Mutating a minibinder against alpha-ribazole phosphatase

A tryptophan set in a helix is the landmark of this site on alpha-ribazole phosphatase from Solitalea. It shares the site with other aromatic side chains, a pair of arginines and several loops bearing charged residues. The binder was a 68-residue miniprotein with two helices. Every structure and binding effect described here comes from prediction, and none from measurement.

Target sequence: MDIYLIRHSEVETDKGICYGQSDVDVNANLLNATIEHLIGFLPKQKVVYSSPLKRCALLAESLADEVYFDDYLKEMDFGNWELKAWTEIDKEELDLWMEDFVNVQASGGESFDQLHQRVATFMEEMTNEFEAENVVIISHAGVIRSILCEVLQIPLINAFKLAIDYSSVSKLKYNKGYWSVEFINHKF

Starting binder: QKDRDREEESDASDEELEKMLEKYMEEARELIEELEKSGGGDSEDPEKALKAAERKVRILKAFYDDME

Co-folded model of the target and the binder:
């Protein structure tokens, strides 16, 4: 099984805002450019999974007639921090979270470990449910980093050592419990 | 006009981030000064306090740059 992890294209909002699961718009020109590159890059026969958030869903629906949406592919839930500037988040809450973002929950949201657990559940169910030759997963930077940390046995606290740019593709191979990485953060 | 307005907002946001990062580093320096005045606390290492502040700076910058 070949698995293509795709981060959505750039969003249409202000810089430095915490979005999480808030359903923000995507830049239409950058979305269209991403679609054009992916159509020429991806295999024609594929199963497409996507986060239901618009920035993923619009891309996914352009790549396949049938898309399997899954809430477990959503970005990290930042709870009460969502739609605030990162610089305006309560300092005491942010300080505690930054000491251990893996285990400390964002206020009213989730920790990175909780994101990791739901994403790992999705990946296990997906690989058991289908024997598709090519799978495409359209999701967010946090989710893609979480998957790569699991596959490569990288501690979650080191997840941000992985560069995952907008519209990038990372490719995995899966065969009967064995995972390998073909490439990470391929850009067009 | 749109690109110019976007660049101006980006510069202002980056300045706010830089001020916040400077505050984290200043707090670490103040903690180091306090530990040195009291003859070095038995549980707090000045080098450990500095590394913790640098780690916070790196994490916040990564989320700021990467999760917009």
């Amino acid at each position: 099984m070949d698995i293509y992890l795709i981060r959505h294209s750039e969003v249409e909002t202000d810089k430095g805002i915490c979005y999480g699961q808030s359903d923000v718009d995507v830049n239409a020109n950058l979305l269209n450019a991403t679609i054009e590159h992916l159509i020429g890059f991806l295999p024609k026969q594929k199963v497409v999974y996507s986060s239901p958030l618009k920035r993923c869903a619009l891309l996914a629906e352009s790549l396949a007639d049938e898309v399997y949406f899954d809430d477990y592919l959503k970005e990290m839930d930042f709870g009460n921090w969502e739609l605030k500037a990162w610089t305006e988040i309560d300092k005491e809450e942010l300080d505690l979270w930054m000491e251990d973002f893996v285990n400390v929950q964002a206020s009213g949201g989730e920790s990175f470990d909780q994101l990791h657990q739901r994403v790992a559940t999705f990946m296990e169910e997906m690989t058991n449910e289908f024997e598709a030759e090519n799978v495409v997963i359209i999701s967010h930077a946090g989710v893609i980093r979480s998957i790569l940390c699991e596959v490569l046995q990288i501690p979650l606290i080191n997840a941000f050592k992985l560069a995952i740019d907008y519209s990038s593709v990372s490719k995995l191979k899966y065969n009967k419990g064995y995972w390998s990485v073909e490439f990470i953060n391929h850009k067009f | 006009q749109k690109d110019r307005d976007r660049e101006e907002e980006s510069d202002a946001s980056d300045e706010e981030l830089e001020k916040m990062l400077e505050k984290y580093m200043e707090e670490a320096r103040e903690l180091i000064e306090e530990l040195e005045k009291s003859g070095g606390g038995d549980s707090e290492d000045p080098e450990k306090a500095l590394k913790a502040a640098e780690r916070k700076v790196r994490i916040l910058k990564a989320f700021y740059d990467d999760m917009e």

The starting design could not be placed on the target with confidence. Each trial mutated the parent, meaning the best design up to that point, and was compared with it. Mutations always refer to the binder.

Trial 1. K56Y+A62L+D66S+E68L scored below the parent. These mutations removed three charges from the second helix and the C-terminus and made that end of the binder more hydrophobic. Neither design had a reliable binding mode, so no contact accounted for the decline, and no one mutation could be blamed.

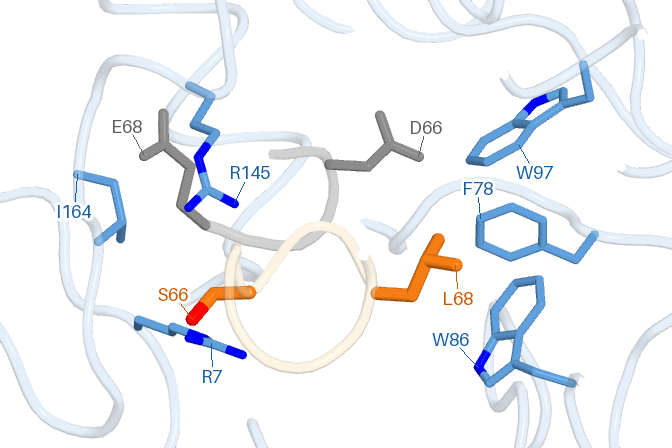
E68L and D66S, with the old binder laid onto the new pose, near target Arg7, Trp86, Trp97 and Arg145; old side chains are gray, new ones orange and target residues blue. Only one of the repeated predictions is pictured each time, with dashes for its possible hydrogen bonds; only those that persist from model to model count as bonds in the text.

Trial 2. With M20H, predicted binding was weaker. A flexible, hydrophobic methionine in the first helix became a more polar ring, but the binder's position was uncertain before and after, leaving no interface from which to read a cause.

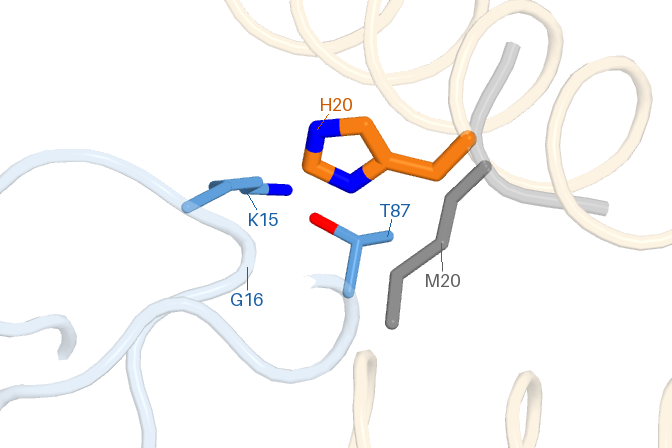
M20H, with the old binder laid onto the new pose, beside target Lys15, Gly16 and Thr87.

Trial 3. K2H made no appreciable difference to the prediction. It replaced a lysine at the very start of the first helix, and the binder still lacked a dependable pose. The starting design remained the parent.

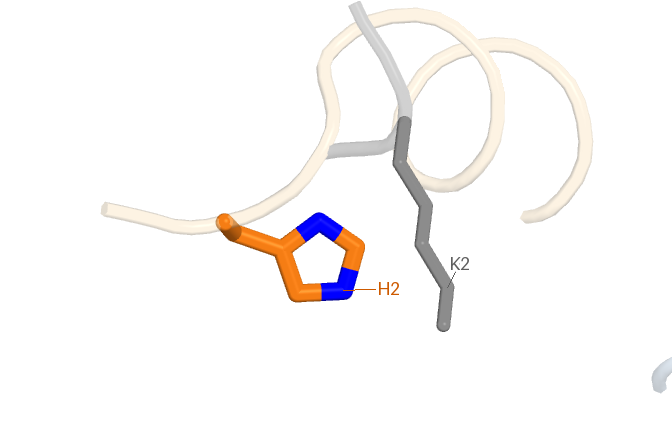
K2H, with the old binder laid onto the new pose and no target residue near enough to be drawn.

Trial 4. E16N scored about level with the parent and was not kept. The mutation shortened a side chain in the first helix and removed its charge. Since neither version docked convincingly, this said little about what the position would need in a formed interface.

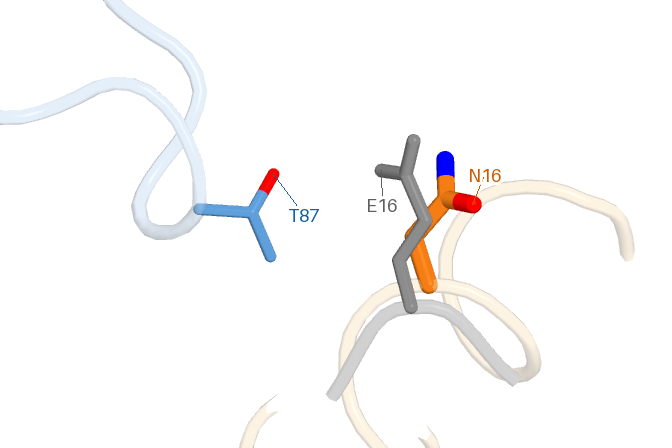
E16N beside target Thr87.

Trial 5. K56F+L60M+F63H+M67N was expected to be a weaker binder. All four mutations lay along one face of the second helix, which gained an aromatic ring at 56 and became more polar at 63 and 67. The placement remained unresolved, and their effects could not be separated.

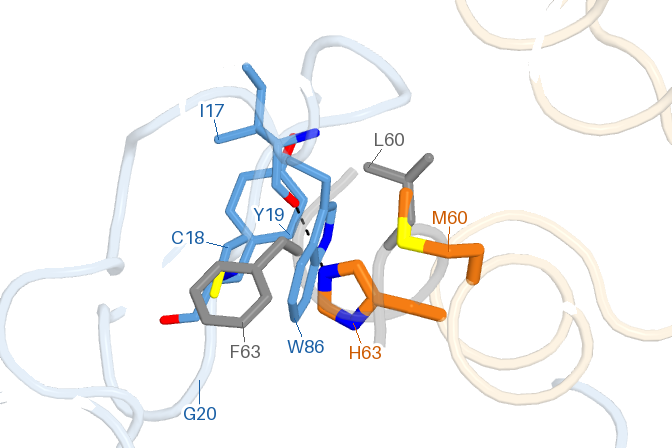
F63H and L60M, with the old binder laid onto the new pose, near target Ile17, Cys18, Tyr19 and Trp86.

Trial 6. E68K scored above the parent and was carried forward. With the charge of its terminal residue reversed, the binder took up a well-defined pose for the first time, and the backbone of its Lys68 hydrogen-bonded to target Tyr166. Any residue could offer that backbone, so the contact did not explain why lysine helped. A less acidic C-terminus may have suited the site, although E68L had also removed the acid, among other changes, without benefit in trial 1.

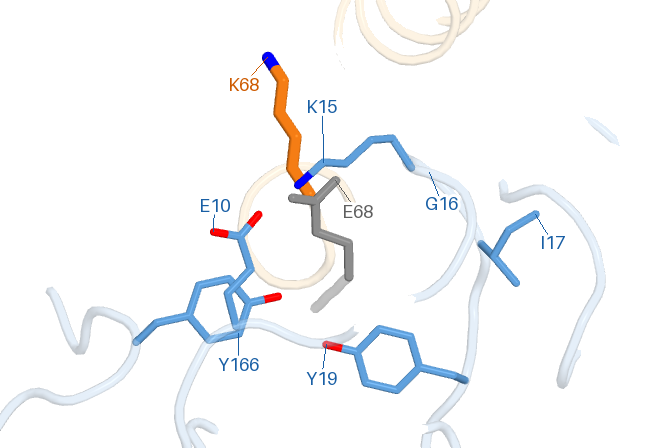
E68K among target Glu10, Lys15, Tyr19 and Tyr166.

Trial 7. E9W left predicted binding essentially unchanged. Binder Glu9, in the first helix, had sat close to the like charge of target Asp14. The tryptophan removed that pairing but only grazed target Lys15, while binder Glu16 came to rest against target Thr87. A large ring probably gains little at an edge where so little of it is buried, and the mutation was dropped.

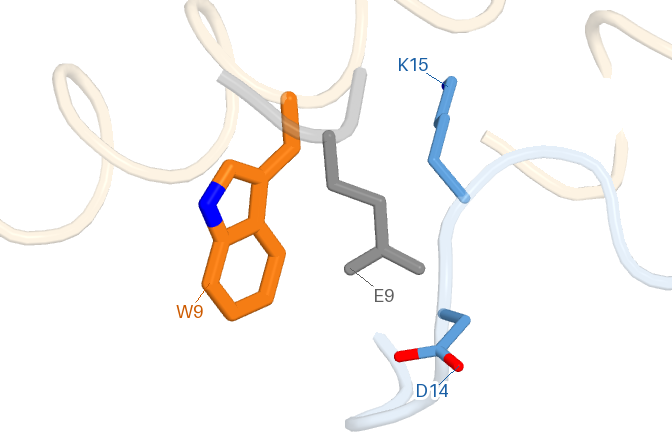
E9W next to target Asp14 and Lys15.

Trial 8. With K56A the modelled interface improved greatly, and this design became the parent. Binder Lys56, in the second helix, had formed salt bridges with target Asp95 and Glu99 and packed against Met98 and Glu99. Alanine gave up the salt bridges and kept the packing. Elsewhere, binder Arg6 lost its salt bridge to target Glu10, and binder Arg55 eased away from target Ile157. In exchange, binder Tyr24 packed against target Asp95, and binder Glu16 gained both packing and a hydrogen bond at target Thr87. The likely reading is that the long lysine had been in the way, and that a methyl group let both helices seat better. Exposed salt bridges can be worth less than a close fit.

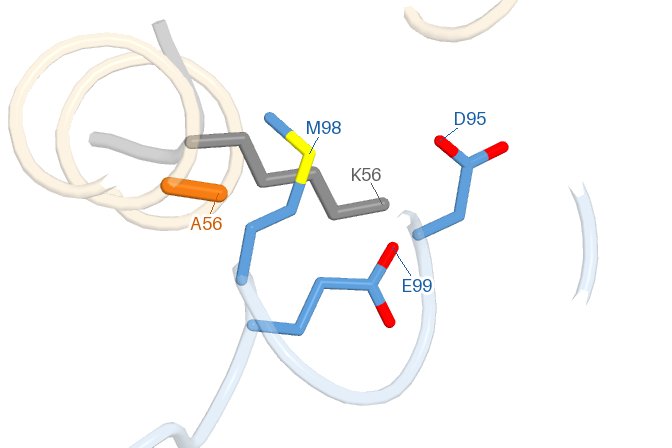
K56A facing target Asp95, Met98 and Glu99.

Trial 9. E16M scored far below the parent. Binder Glu16 had been hydrogen-bonded to target Thr87 and packed against it; with methionine there, the whole binder lost its reliable placement. Methionine has a similar reach but is a poor hydrogen-bond partner, which suggests that the polar tip helped hold the first helix. The indifference to asparagine in trial 4 came before there was a defined pose to lose.

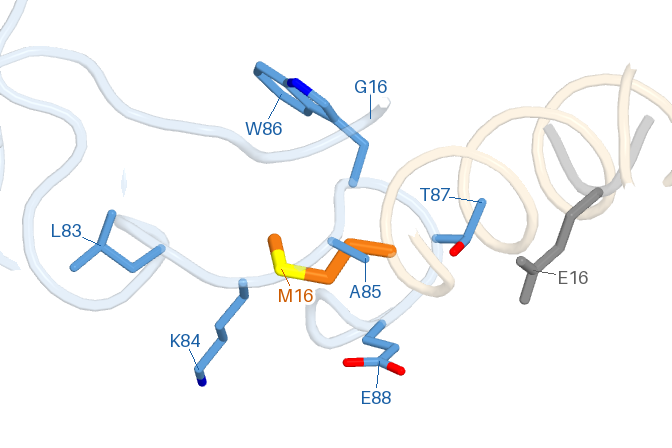
E16M, with the variant laid onto the earlier design's pose, near target Lys84, Trp86, Thr87 and Glu88.

Trial 10. For E9Q, predicted binding was about the same as the parent's. The amide removed the like-charge pairing with target Asp14 and made only glancing contact with that residue. Two quite different replacements had now brought no gain at binder position 9, so the apparent repulsion probably cost little.

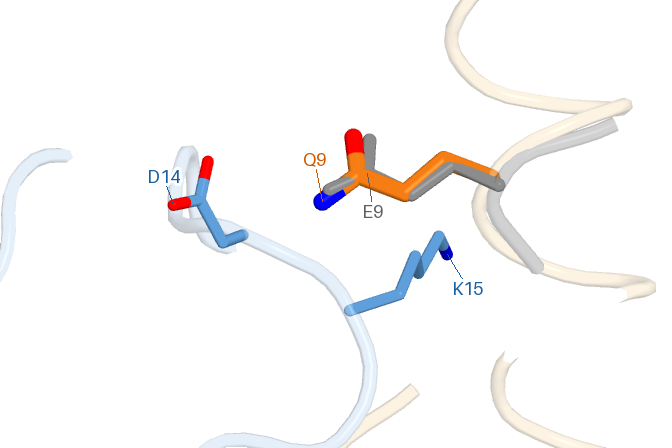
E9Q next to target Asp14 and Lys15.

Trial 11. S10I neither improved nor worsened the modelled interface appreciably. Serine and isoleucine at this first-helix position both lay against target Lys15. The extra hydrocarbon found no new partner, and the parent kept its serine.

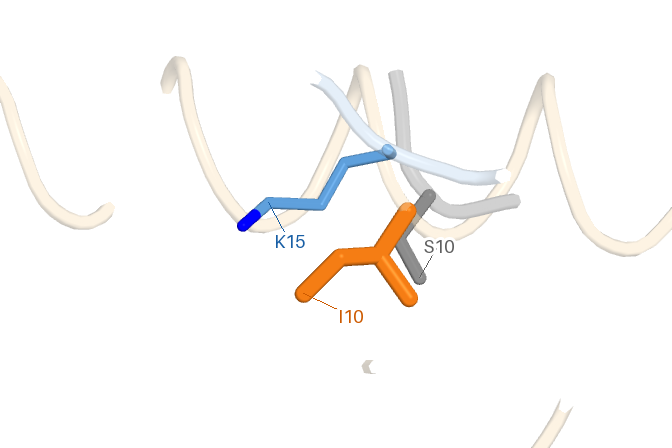
S10I against target Lys15.

Trial 12. A62N scored much like the parent and was set aside. Binder Ala62, in the second helix, packed against target Phe160, and the asparagine did the same without adding a hydrogen bond. There seemed to be room beside this ring for a somewhat larger, polar side chain.

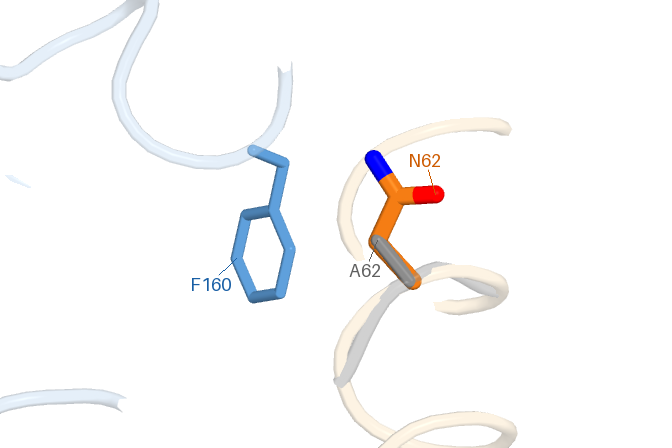
A62N against target Phe160.

Trial 13. S10D+E16K+F63M+D66L was expected to be a much weaker binder. In the parent, binder Phe63 nestled among target Phe78, Trp86, Trp97, Phe101 and Phe160. Binder Asp66 formed salt bridges with target Arg7 and Arg145, and its backbone hydrogen-bonded to Arg7 and Tyr166. The variant removed the ring from that aromatic cluster and the acid from the arginines, reversed the charge facing target Thr87, and put an acid where serine had touched target Lys15. No trustworthy pose survived, and several of these changes could have been responsible.

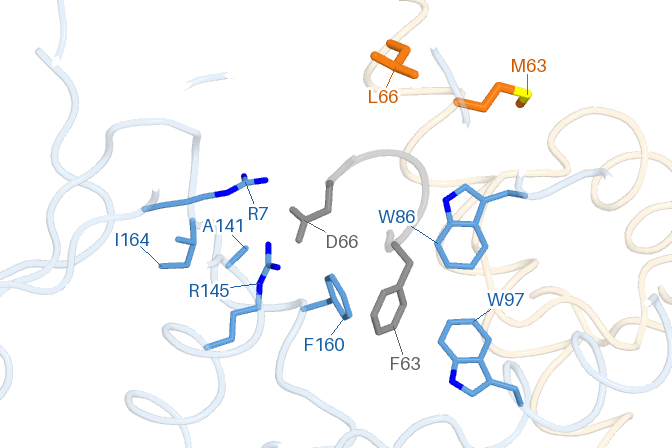
D66L and F63M, with the variant laid onto the earlier design's pose, among target Arg7, Trp86, Trp97, Arg145 and Phe160.

Trial 14. Under Y24R+R55K+A56H+M67W the modelled interface deteriorated sharply, and the binder could no longer be positioned reliably. Binder Tyr24 had lain across target Asp95, Met98 and Glu99, hydrogen-bonding to the last, while binder Arg55 had only brushed target Ile157. Histidine restored bulk at 56, where trimming had helped. Tryptophan demanded more room at 67, where methionine had fitted against target Cys18, Tyr19, Phe78 and Trp86. Crowding and the loss of the tyrosine were both plausible causes, but neither was tested alone.

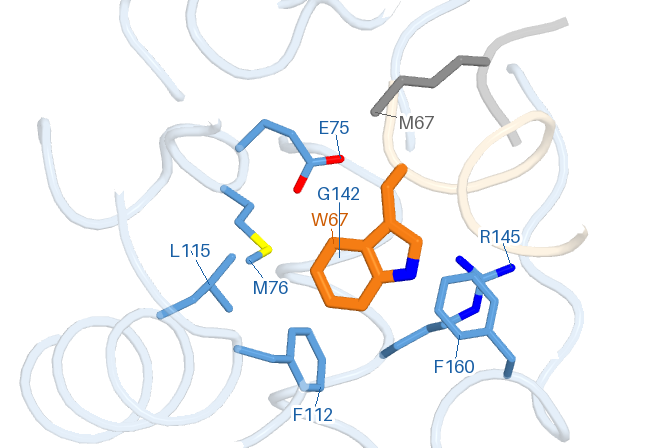
M67W, with the variant laid onto the earlier design's pose, near target Glu75, Met76, Arg145 and Phe160.

Trial 15. I59V had little effect on predicted binding and was not adopted. Valine, one carbon shorter, preserved the second helix's contact with target Phe101. Either beta-branched hydrophobic side chain appeared adequate here.

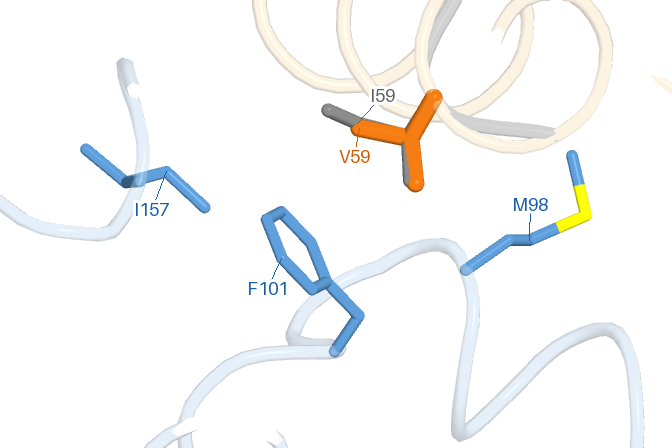
I59V near target Met98, Phe101 and Ile157.

Trial 16. With D66E, predicted binding was far weaker. The charge was unchanged and the side chain only one methylene longer, yet the defined pose disappeared, and with it the network linking binder Asp66 to target Arg7, Arg145 and Tyr166. This single mutation implied that the arginines need the carboxylate at a particular distance from the helix. The poor showing of serine and leucine here in earlier combinations was consistent with a specific need for aspartate.

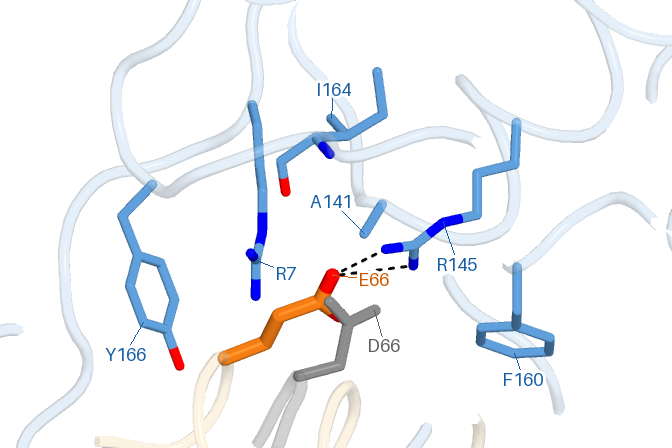
D66E among target Arg7, Arg145, Phe160 and Tyr166.

Trial 17. L17Y+R55K+I59L+F63V scored far below the parent. Binder Leu17, which had packed against target Thr87, became bulkier; the residue on target Phe101 changed its branching; and the faint contact with target Ile157 was altered. Valine at 63 could hardly have filled the space that phenylalanine occupied among the target's aromatic rings. That makes it a natural suspect for the loss of a credible pose, though the other three mutations cannot be cleared.

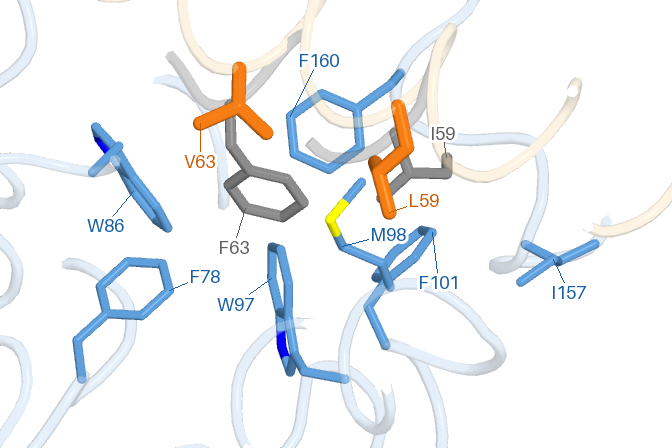
F63V and I59L among target Phe78, Trp86, Trp97, Phe101 and Phe160.

Trial 18. With A52R+I59V+A62N+M67Q the modelled interface improved, and all four mutations were kept. Binder Met67 had packed against target Cys18, Tyr19, Phe78 and Trp86. Glutamine retained the packing on Tyr19 and Trp86 and added hydrogen bonds to the Tyr19 backbone and to Trp86. Binder Val59 touched target Trp97 as well as Phe101, Asn62 stayed on target Phe160, and Asp66 now reached that ring too. Position 52 made no lasting target contact as either alanine or arginine. Because I59V and A62N had each been neutral alone, the glutamine's hydrogen bonds offer an attractive explanation, but the gain can be assigned only to the combination.

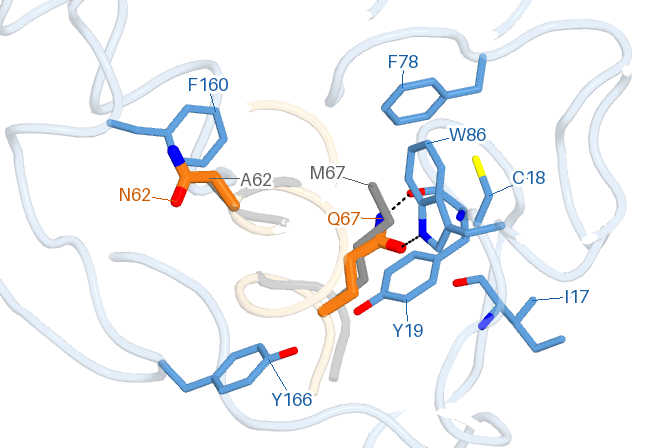
M67Q and A62N near target Cys18, Tyr19, Trp86 and Phe160.

The design from trial 18 was the best overall. It carried A52R+K56A+I59V+A62N+M67Q+E68K, scored far above the starting design and had a confidently predicted interface.

Final binder: QKDRDREEESDASDEELEKMLEKYMEEARELIEELEKSGGGDSEDPEKALKRAERAVRVLKNFYDDQK

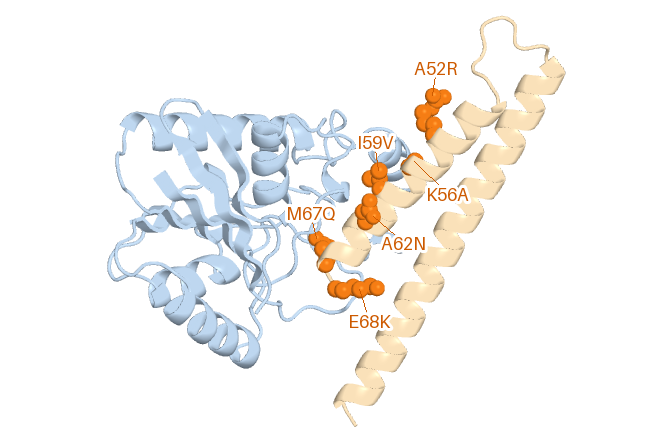
The whole final complex, with the target in pale blue, the binder in pale orange and the side chains that differ from the start as orange spheres.

The predictions favor a binder whose second helix lays hydrophobic side chains into the target's aromatic cluster and ends in precisely placed polar groups. Binder Phe63 occupied the center, flanked by Val59 on target Trp97 and Phe101, Leu60 on target Trp86, Leu94 and Met98, and Tyr64 on target Lys15, Gly16 and Trp86. The case for these large residues rests on contacts and combined mutations. Single mutations spoke more directly for aspartate at 66, facing target Arg7 and Arg145; alanine at 56, against target Met98 and Glu99; and lysine over glutamate at 68, despite its proximity to target Lys15. At 67, a glutamine able to both pack and hydrogen-bond suited target Tyr19 and Trp86.

On the first helix, the models favor glutamate at 16, hydrogen-bonded to target Thr87, with Leu17 and Met20 packing alongside. Binder Tyr24 covered target Asp95 and Met98 and bonded to Glu99, while salt bridges joined binder Asp14 to target Lys15 and binder Glu27 to target Lys91. Positions 9, 10, 59 and 62 tolerated the single substitutions tried. The changes to avoid, on these predictions, are lengthening the acid at 66, making 16 hydrophobic and restoring a long side chain at 56, and probably also giving up the ring at 63.